Researcher: A single tryptophan lies among the many arginines and lysines of this site, on a pyridoxamine 5'-phosphate oxidase N-terminal domain-containing protein from Candidatus Tectomicrobia. What suits such a surface?

The target sequence is: MAVPIPESHMRLLTEPIIAHLATIMPDGRPQVNPVWCDYDGTNVRVNAADDRQKSRNMVKRHYATVFLADGPYFWMEIRGRVIDVTKDGAMDHMHVMAKKYTGRDRYTPLREGETRVMYTIDPERVVVFGS

The starting minibinder, 69 residues long, is: DDDDSDNKARKERERERALRMMEELLRQMLRVAVELKKGSSKNKAKARKRFIDLFQDFLMVAFNLMDLN

Predicted starting complex, target first:
Amino acid sequence: MAVPIPESHMRLLTEPIIAHLATIMPDGRPQVNPVWCDYDGTNVRVNAADDRQKSRNMVKRHYATVFLADGPYFWMEIRGRVIDVTKDGAMDHMHVMAKKYTGRDRYTPLREGETRVMYTIDPERVVVFGS
Amino acid sequence: DDDDSDNKARKERERERALRMMEELLRQMLRVAVELKKGSSKNKAKARKRFIDLFQDFLMVAFNLMDLN
């Protein structure tokens, strides 16, 4: 069962703040990338093309951490588990993300033949800093 | 599990394209910024809208660049 997000820090997920996603490389070391994310009321969702390193990491080693900060004194770390990996609805999710982060109603792929995948991350632990 | 040489080459081409698009968008935004300094109040409103449109496109391309990893 997903740990609830503290109301004090919920805006870090709902505002267009660039998240930093940590995933586990084949050798066990972390990889960290900036990503777009959103929150469905229970889980964090991220979207990536299917052939990226972070994508392979999350499929093979299903733990991921999402870090969101508004300056160094207000932040949230969400330690999570990837519980769903789907192409179904992934483009619709990209349109939601484009609206959140750019204001455009629709995501426009740069390249033909891009396959989008939506990763659903269940929060297992939430650590916050700031008030 | 790691990137192979073909995937690395494809990522490099995608990166180069995204960077060229961002550069062109920035160039267009600069031209609009010059129009903002010179314009009437009607021209300024139109230029602001165009600048916002360009910036939204720039953010979209920036996402594609971020997504390469």

Modeller: All structures and binding effects here are computed estimates, with no experiment behind them. The binder lays its second helix across the site, near that tryptophan, Trp36, while its first helix and terminal loops make further contacts.

Researcher: Take p.Met66Arg/p.Asp67Asn. Binder Met66 rests on target Pro34 and Val35. Binder Asp67 forms salt bridges with target Arg52, Lys54 and Arg116, and hydrogen-bonds to the Ala49 backbone.

Modeller: Predicted affinity falls sharply against the starting design, our reference until a variant improves on it. No reliable pose emerges. Removing an acid and adding a base probably suits this positive patch poorly.

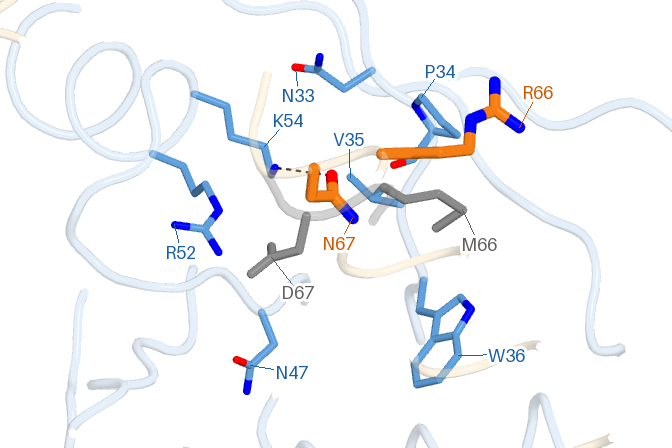
Binder p.Met66Arg/p.Asp67Asn, with old side chains gray, new ones orange, and target residues including Pro34, Arg52 and Lys54 blue. These views use one predicted model apiece and draw its polar contacts as dashes; a bond that most other predictions lack is treated as absent in the text.

Researcher: What about p.Asp3Glu/p.Asp67Lys? Binder Asp3 pairs with target Arg56, and Asp67 with that basic cluster.

Modeller: Predicted binding is much weaker, and the binder's placement is uncertain. Glutamate keeps the charge at position 3, so the likelier cause is lysine facing other positive side chains.

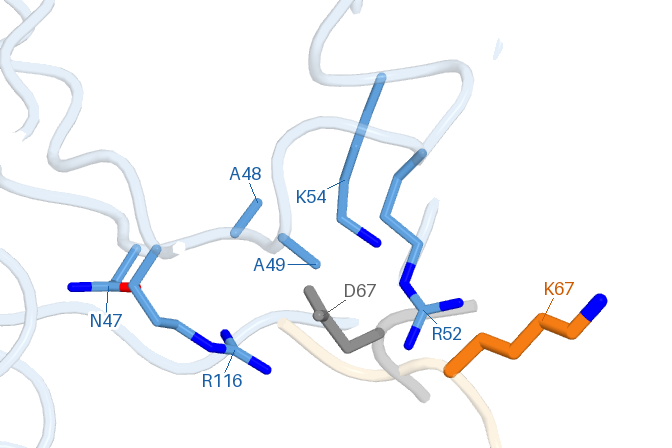
Binder p.Asp67Lys beside target Arg52, Lys54 and Arg116.

Researcher: In p.Arg17Glu/p.Val61Ile, the old arginine grazes target Arg111 and the valine grazes target Leu110. What happens?

Modeller: Predicted affinity is essentially unchanged, so the reference stays. Neither new residue holds a steady target contact, which suggests that both positions are peripheral here.

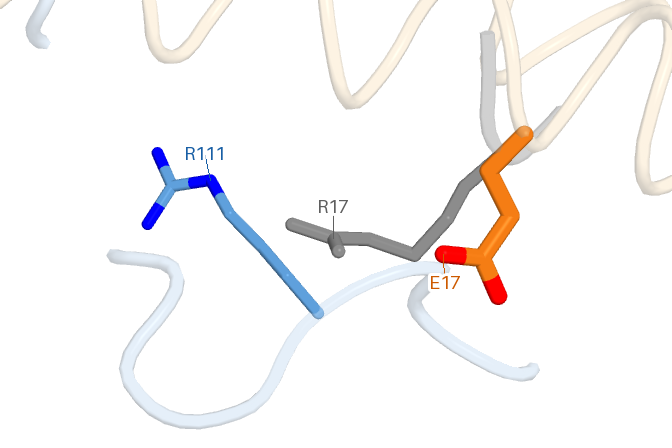
Binder p.Arg17Glu with target Arg111.

Researcher: And p.Asp53Ser/p.Phe63Leu? Binder Asp53 makes a salt bridge to target Arg104, while Phe63 nestles among target Trp36, Met94, Tyr107 and Arg116.

Modeller: That is computed to be strongly unfavorable. Ser53 hydrogen-bonds to Arg104, but Leu63 keeps only Trp36, and the binder's distant Asp1 loses contacts too. Leucine may be too small to span the space that the ring fills, though the lost salt bridge could contribute.

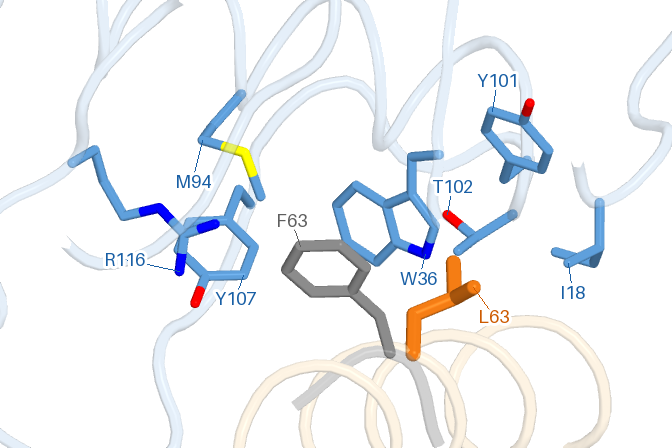
Binder p.Phe63Leu among target Trp36, Met94, Tyr107 and Arg116.

Researcher: How does p.Phe63Leu/p.Asp67Glu fare, changing both that ring and the acid in the basic cluster?

Modeller: It is far less likely to bind, by the model, which finds no dependable pose. Keeping the negative charge is not enough in this pair. Since Leu63 also appears in the previous variant, glutamate's extra length cannot be judged separately.

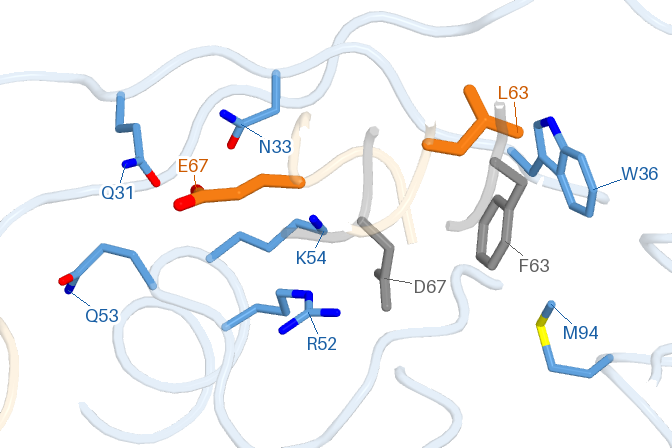
Binder p.Phe63Leu/p.Asp67Glu near target Trp36, Arg52, Lys54 and Met94.

Researcher: Consider p.Asn7Asp/p.Met66Arg. Binder Asn7 lightly brushes target Asp51 and Arg56, and Met66 covers target Pro34 and Val35.

Modeller: Predicted affinity falls steeply, leaving no trustworthy complex. Asp67 is intact this time, which strengthens the suspicion that arginine at 66 is costly: it would put a charge against nonpolar residues.

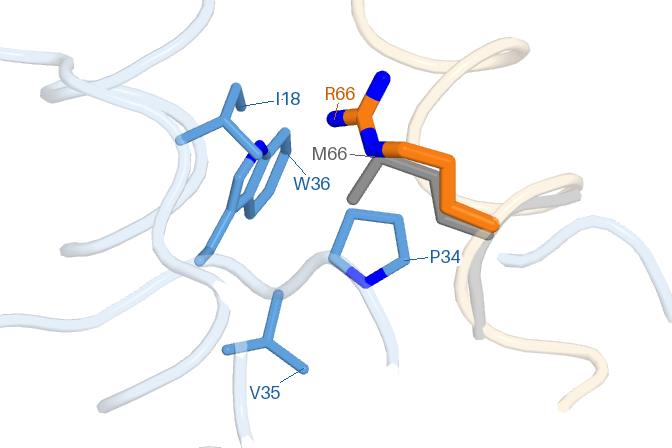
Binder p.Met66Arg with target Ile18, Pro34, Val35 and Trp36.

Researcher: What of p.Gln56Trp/p.Asp67Tyr? Binder Gln56 hydrogen-bonds to the target's Thr102 backbone and leans on Arg104, while Asp67 holds its salt bridges.

Modeller: Predicted binding is far weaker, with the pose unresolved. Both replacements put bulky rings where smaller polar groups make specific bonds, so crowding and lost pairing are plausible causes.

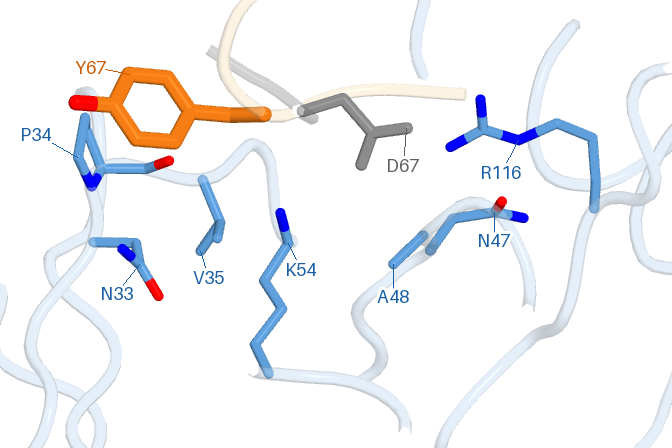
Binder p.Asp67Tyr, laid onto the earlier design's pose, near target Asn47, Lys54 and Arg116.

Researcher: And p.Asn7His/p.Met21Ile? The asparagine skims target Asp51 and Arg56, and the methionine lies against target Leu110.

Modeller: Predicted affinity rises, and this variant becomes the reference. The contacts do not explain why. His7 only skims the same residues, Ile21 hardly reaches Leu110, and binder Met66 loses its contact with target Val35.

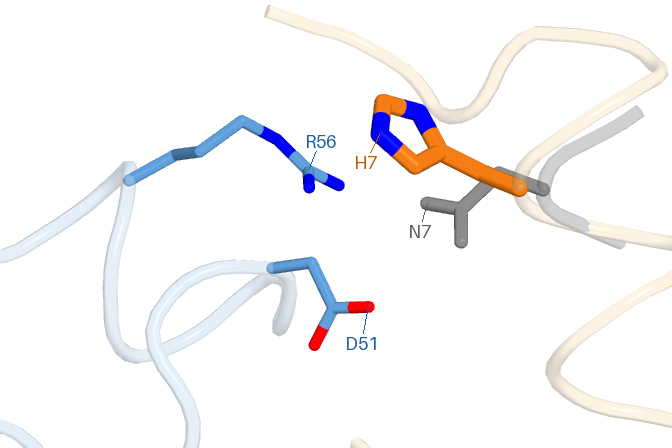
Binder p.Asn7His beside target Asp51 and Arg56.

Researcher: At the C-terminus there is p.Leu68Gln/p.Asn69Tyr. Binder Leu68 just reaches target Arg52 and Lys54, and Asn69 bonds backbone to backbone with target Gln53 and Lys54.

Modeller: Predicted binding is about the same, and neither replacement is kept. The Gln68 backbone bonds to Arg52, while Tyr69 loses the old backbone bonds. Elsewhere binder Gln56 gains contacts as Glu14, Phe63 and Met66 lose some, so the changes may cancel.

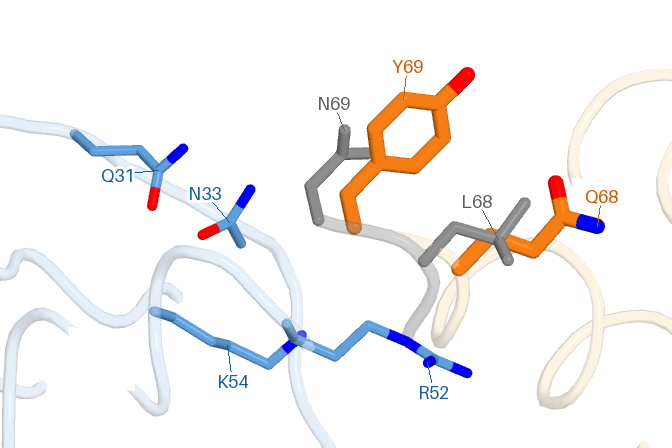
Binder p.Leu68Gln/p.Asn69Tyr near target Asn33, Arg52 and Lys54.

Researcher: What does p.Phe63Val/p.Asn69Lys do, replacing the ring beside target Trp36 and that same backbone-bonded asparagine?

Modeller: It is computed to be very unfavorable. Val63 touches target Trp36 and Tyr107 but misses Met94 and Arg116, and Lys69 makes only glancing contacts. Binder Asp53 loses its salt bridge and Asp67 some hydrogen bonds. As with leucine, a smaller residue at 63 may seat the helix less well.

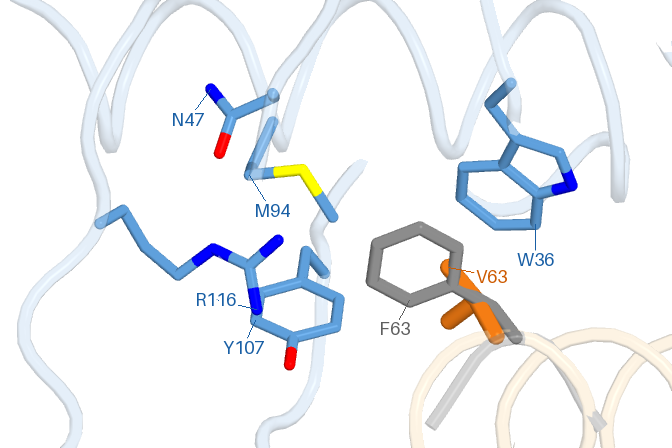
Binder p.Phe63Val among target Trp36, Met94, Tyr107 and Arg116.

Researcher: How about p.Asp2Tyr/p.Ile21Met? Binder Asp2 has only faint contact with target Pro26, Gln53 and Arg56, as Ile21 does with target Leu110.

Modeller: Predicted binding is stronger, and both replacements join His7 in the reference. Tyr2 lies against target Met25 and Pro26 and hydrogen-bonds to the Asp27 backbone, while the restored Met21 regains its hold on Leu110. Either could help by covering nonpolar surface.

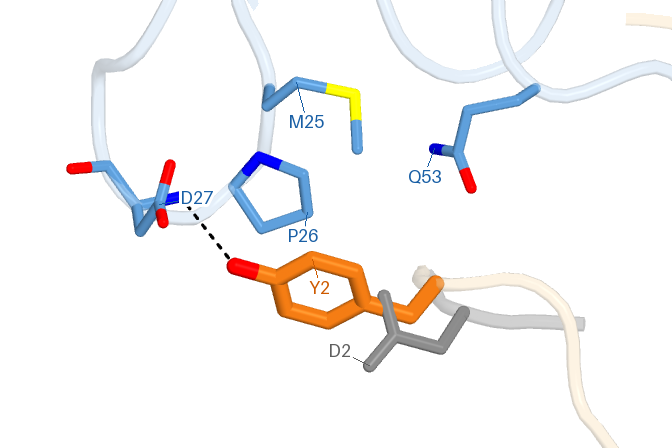
Binder p.Asp2Tyr with target Met25, Pro26 and Asp27.

Researcher: Take p.Glu14Arg/p.Gln56Leu. Binder Glu14 now pairs with target Arg52 and Arg111, and Gln56 still bonds to the target's Thr102 backbone.

Modeller: By the model, this variant is much less likely to bind, and it has no settled pose. Arginine would face like charges, and leucine cannot make a side-chain hydrogen bond, so both are suspect.

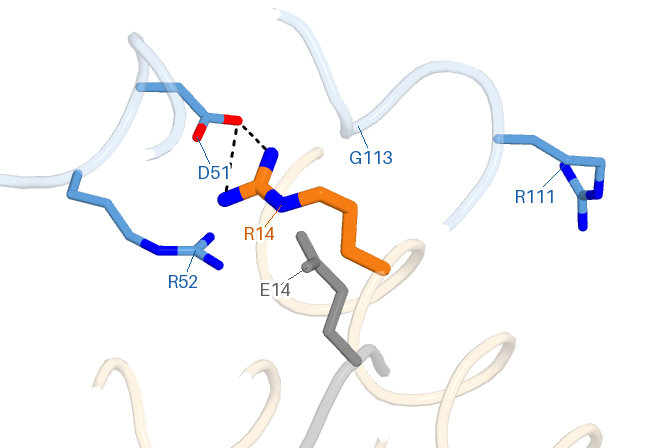
Binder p.Glu14Arg near target Asp51, Arg52 and Arg111.

Researcher: And p.Ala18Lys/p.Asp67Ser? Binder Ala18 scarcely reaches target Leu110, while Asp67 sits in the basic cluster.

Modeller: Predicted affinity falls a long way, without a reliable arrangement of the chains. Serine cannot supply salt bridges, and lysine adds positive charge near a basic surface, probably compounding the loss.

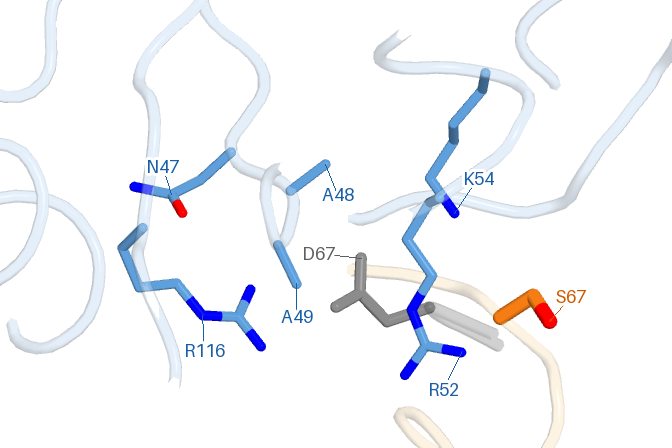
Binder p.Asp67Ser beside target Ala49, Arg52, Lys54 and Arg116.

Researcher: In p.Asp3Gln/p.Leu68Phe, the aspartate has a salt bridge to target Arg56 and a backbone bond to Gln53. The leucine brushes target Arg52 and Lys54. What follows?

Modeller: Much weaker predicted binding. Gln3 merely rests on Arg56, and Phe68 adds no firm contact. Binder Asp1 loses backbone bonds and Tyr2 leaves target Met25, suggesting that the acid at 3 helps position the N-terminal loop.

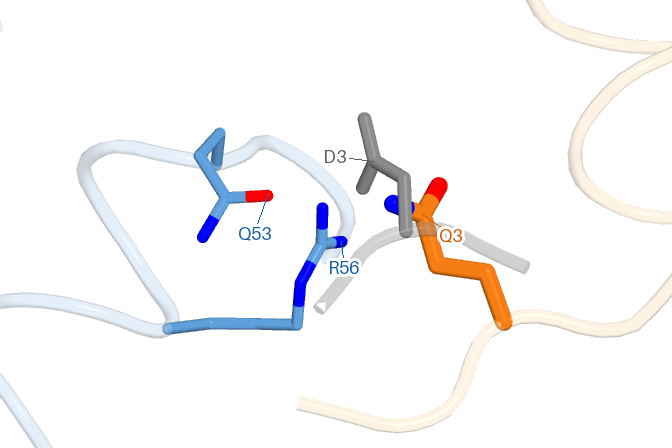
Binder p.Asp3Gln near target Gln53 and Arg56, with the old binder laid onto the new pose.

Researcher: What about p.Asp3Tyr/p.Glu14Asp, changing the partner of target Arg56 and the partner of target Arg52 and Arg111?

Modeller: The pair is computed to be unfavorable, so the reference stands. Tyr3 only grazes the target, and Tyr2 again leaves Met25. Asp14 keeps the Arg111 bridge but seems too short to reach Arg52 as well. New contacts elsewhere, including binder Ala18 against target Leu110, apparently do not compensate.

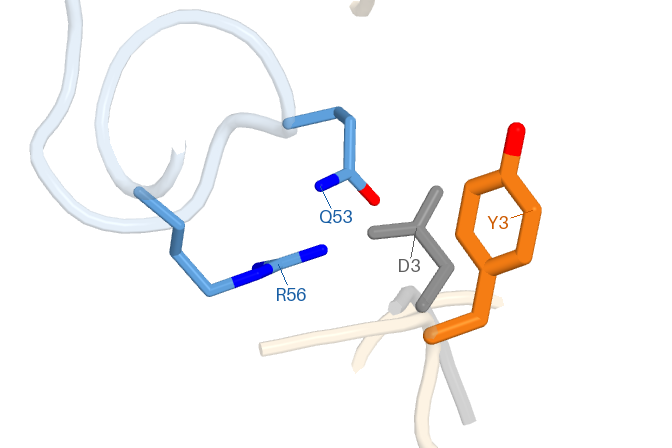
Binder p.Asp3Tyr with target Gln53 and Arg56.

Researcher: Consider p.Met60Asp/p.Met66Phe. Binder Met60 fits among target Ala98, Thr102, Arg104 and Tyr107, and Met66 now touches target Ile18 and Pro34.

Modeller: Predicted affinity falls heavily, and no pose is convincing. Aspartate probably pays to shed water in a largely nonpolar recess, and a rigid ring may not fit where flexible Met66 does.

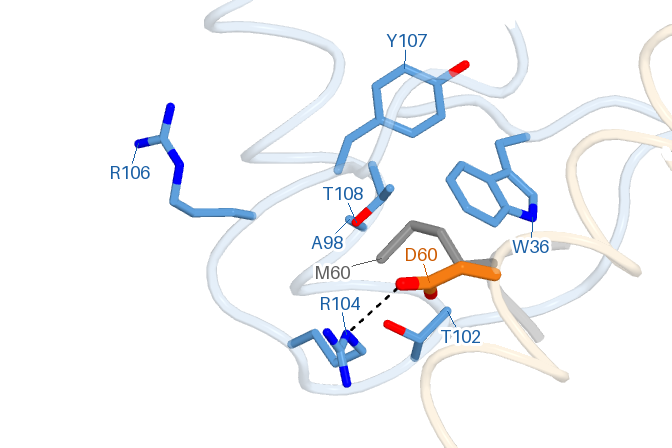
Binder p.Met60Asp among target Ala98, Thr102, Arg104 and Tyr107.

Researcher: And p.Ala18Tyr/p.Met60Ile? The alanine is at the fringe of target Leu110, and the methionine fills that recess.

Modeller: This is computed to be favorable and becomes the reference. Tyr18 covers Leu110 and hydrogen-bonds to target Arg111, while Ile60 contacts target Thr102, Tyr107 and Leu110. Binder Asn64 gains a bond to target Arg116. Tighter packing around Leu110 may outweigh the losses: Asp53's bridge to target Arg104, Asp67's to Arg52, and Phe63's contact with Tyr107. Neither replacement can take the credit alone.

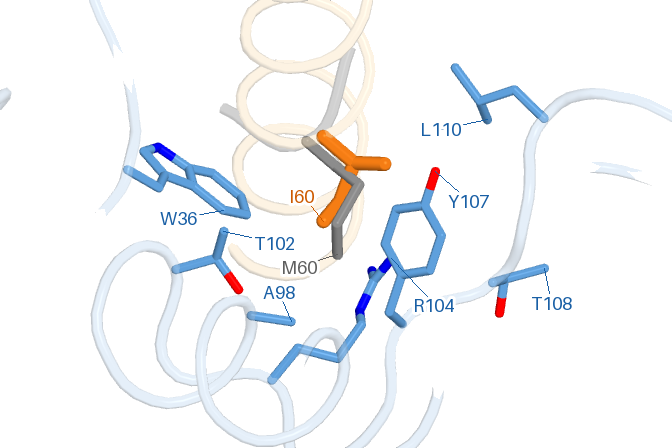
Binder p.Met60Ile with target Thr102, Tyr107 and Leu110.

Researcher: Which design is best overall?

Modeller: That one, with far stronger predicted binding than the start. It carries p.Asp2Tyr/p.Asn7His/p.Ala18Tyr/p.Met60Ile, and in its confidently modelled interface His7 now hydrogen-bonds to target Asp51.

Its sequence is: DYDDSDHKARKERERERYLRMMEELLRQMLRVAVELKKGSSKNKAKARKRFIDLFQDFLIVAFNLMDLN

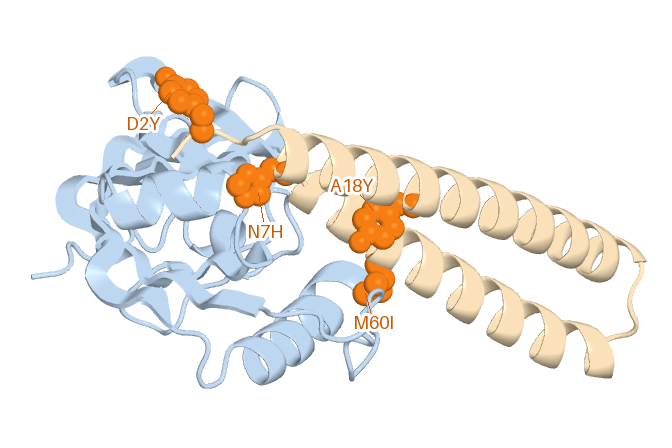
The whole final complex, with the target pale blue, the binder pale orange, and side chains that differ from the start as orange spheres.

Researcher: So what does this target want from a binder?

Modeller: The replacements come in pairs, so each position's needs are inferred. The predictions favor binder acids facing the target's bases: Asp67 at Lys54 and Arg116, Glu14 between Arg52 and Arg111, and Asp3 at Arg56. On the binder's second helix they favor an aromatic ring at 63 beside target Trp36, flexible methionine at 66, a nonpolar residue such as isoleucine at 60, and hydrogen-bonding glutamine at 56. At the edges, tyrosines at binder positions 2 and 18 offer both packing and hydrogen bonds.

They disfavor neutralizing or reversing those acids, shrinking the ring at 63, and putting charge at 60 or 66. The designs with stronger predicted binding keep those acids and that ring, and place larger side chains where the binder initially only brushes the target.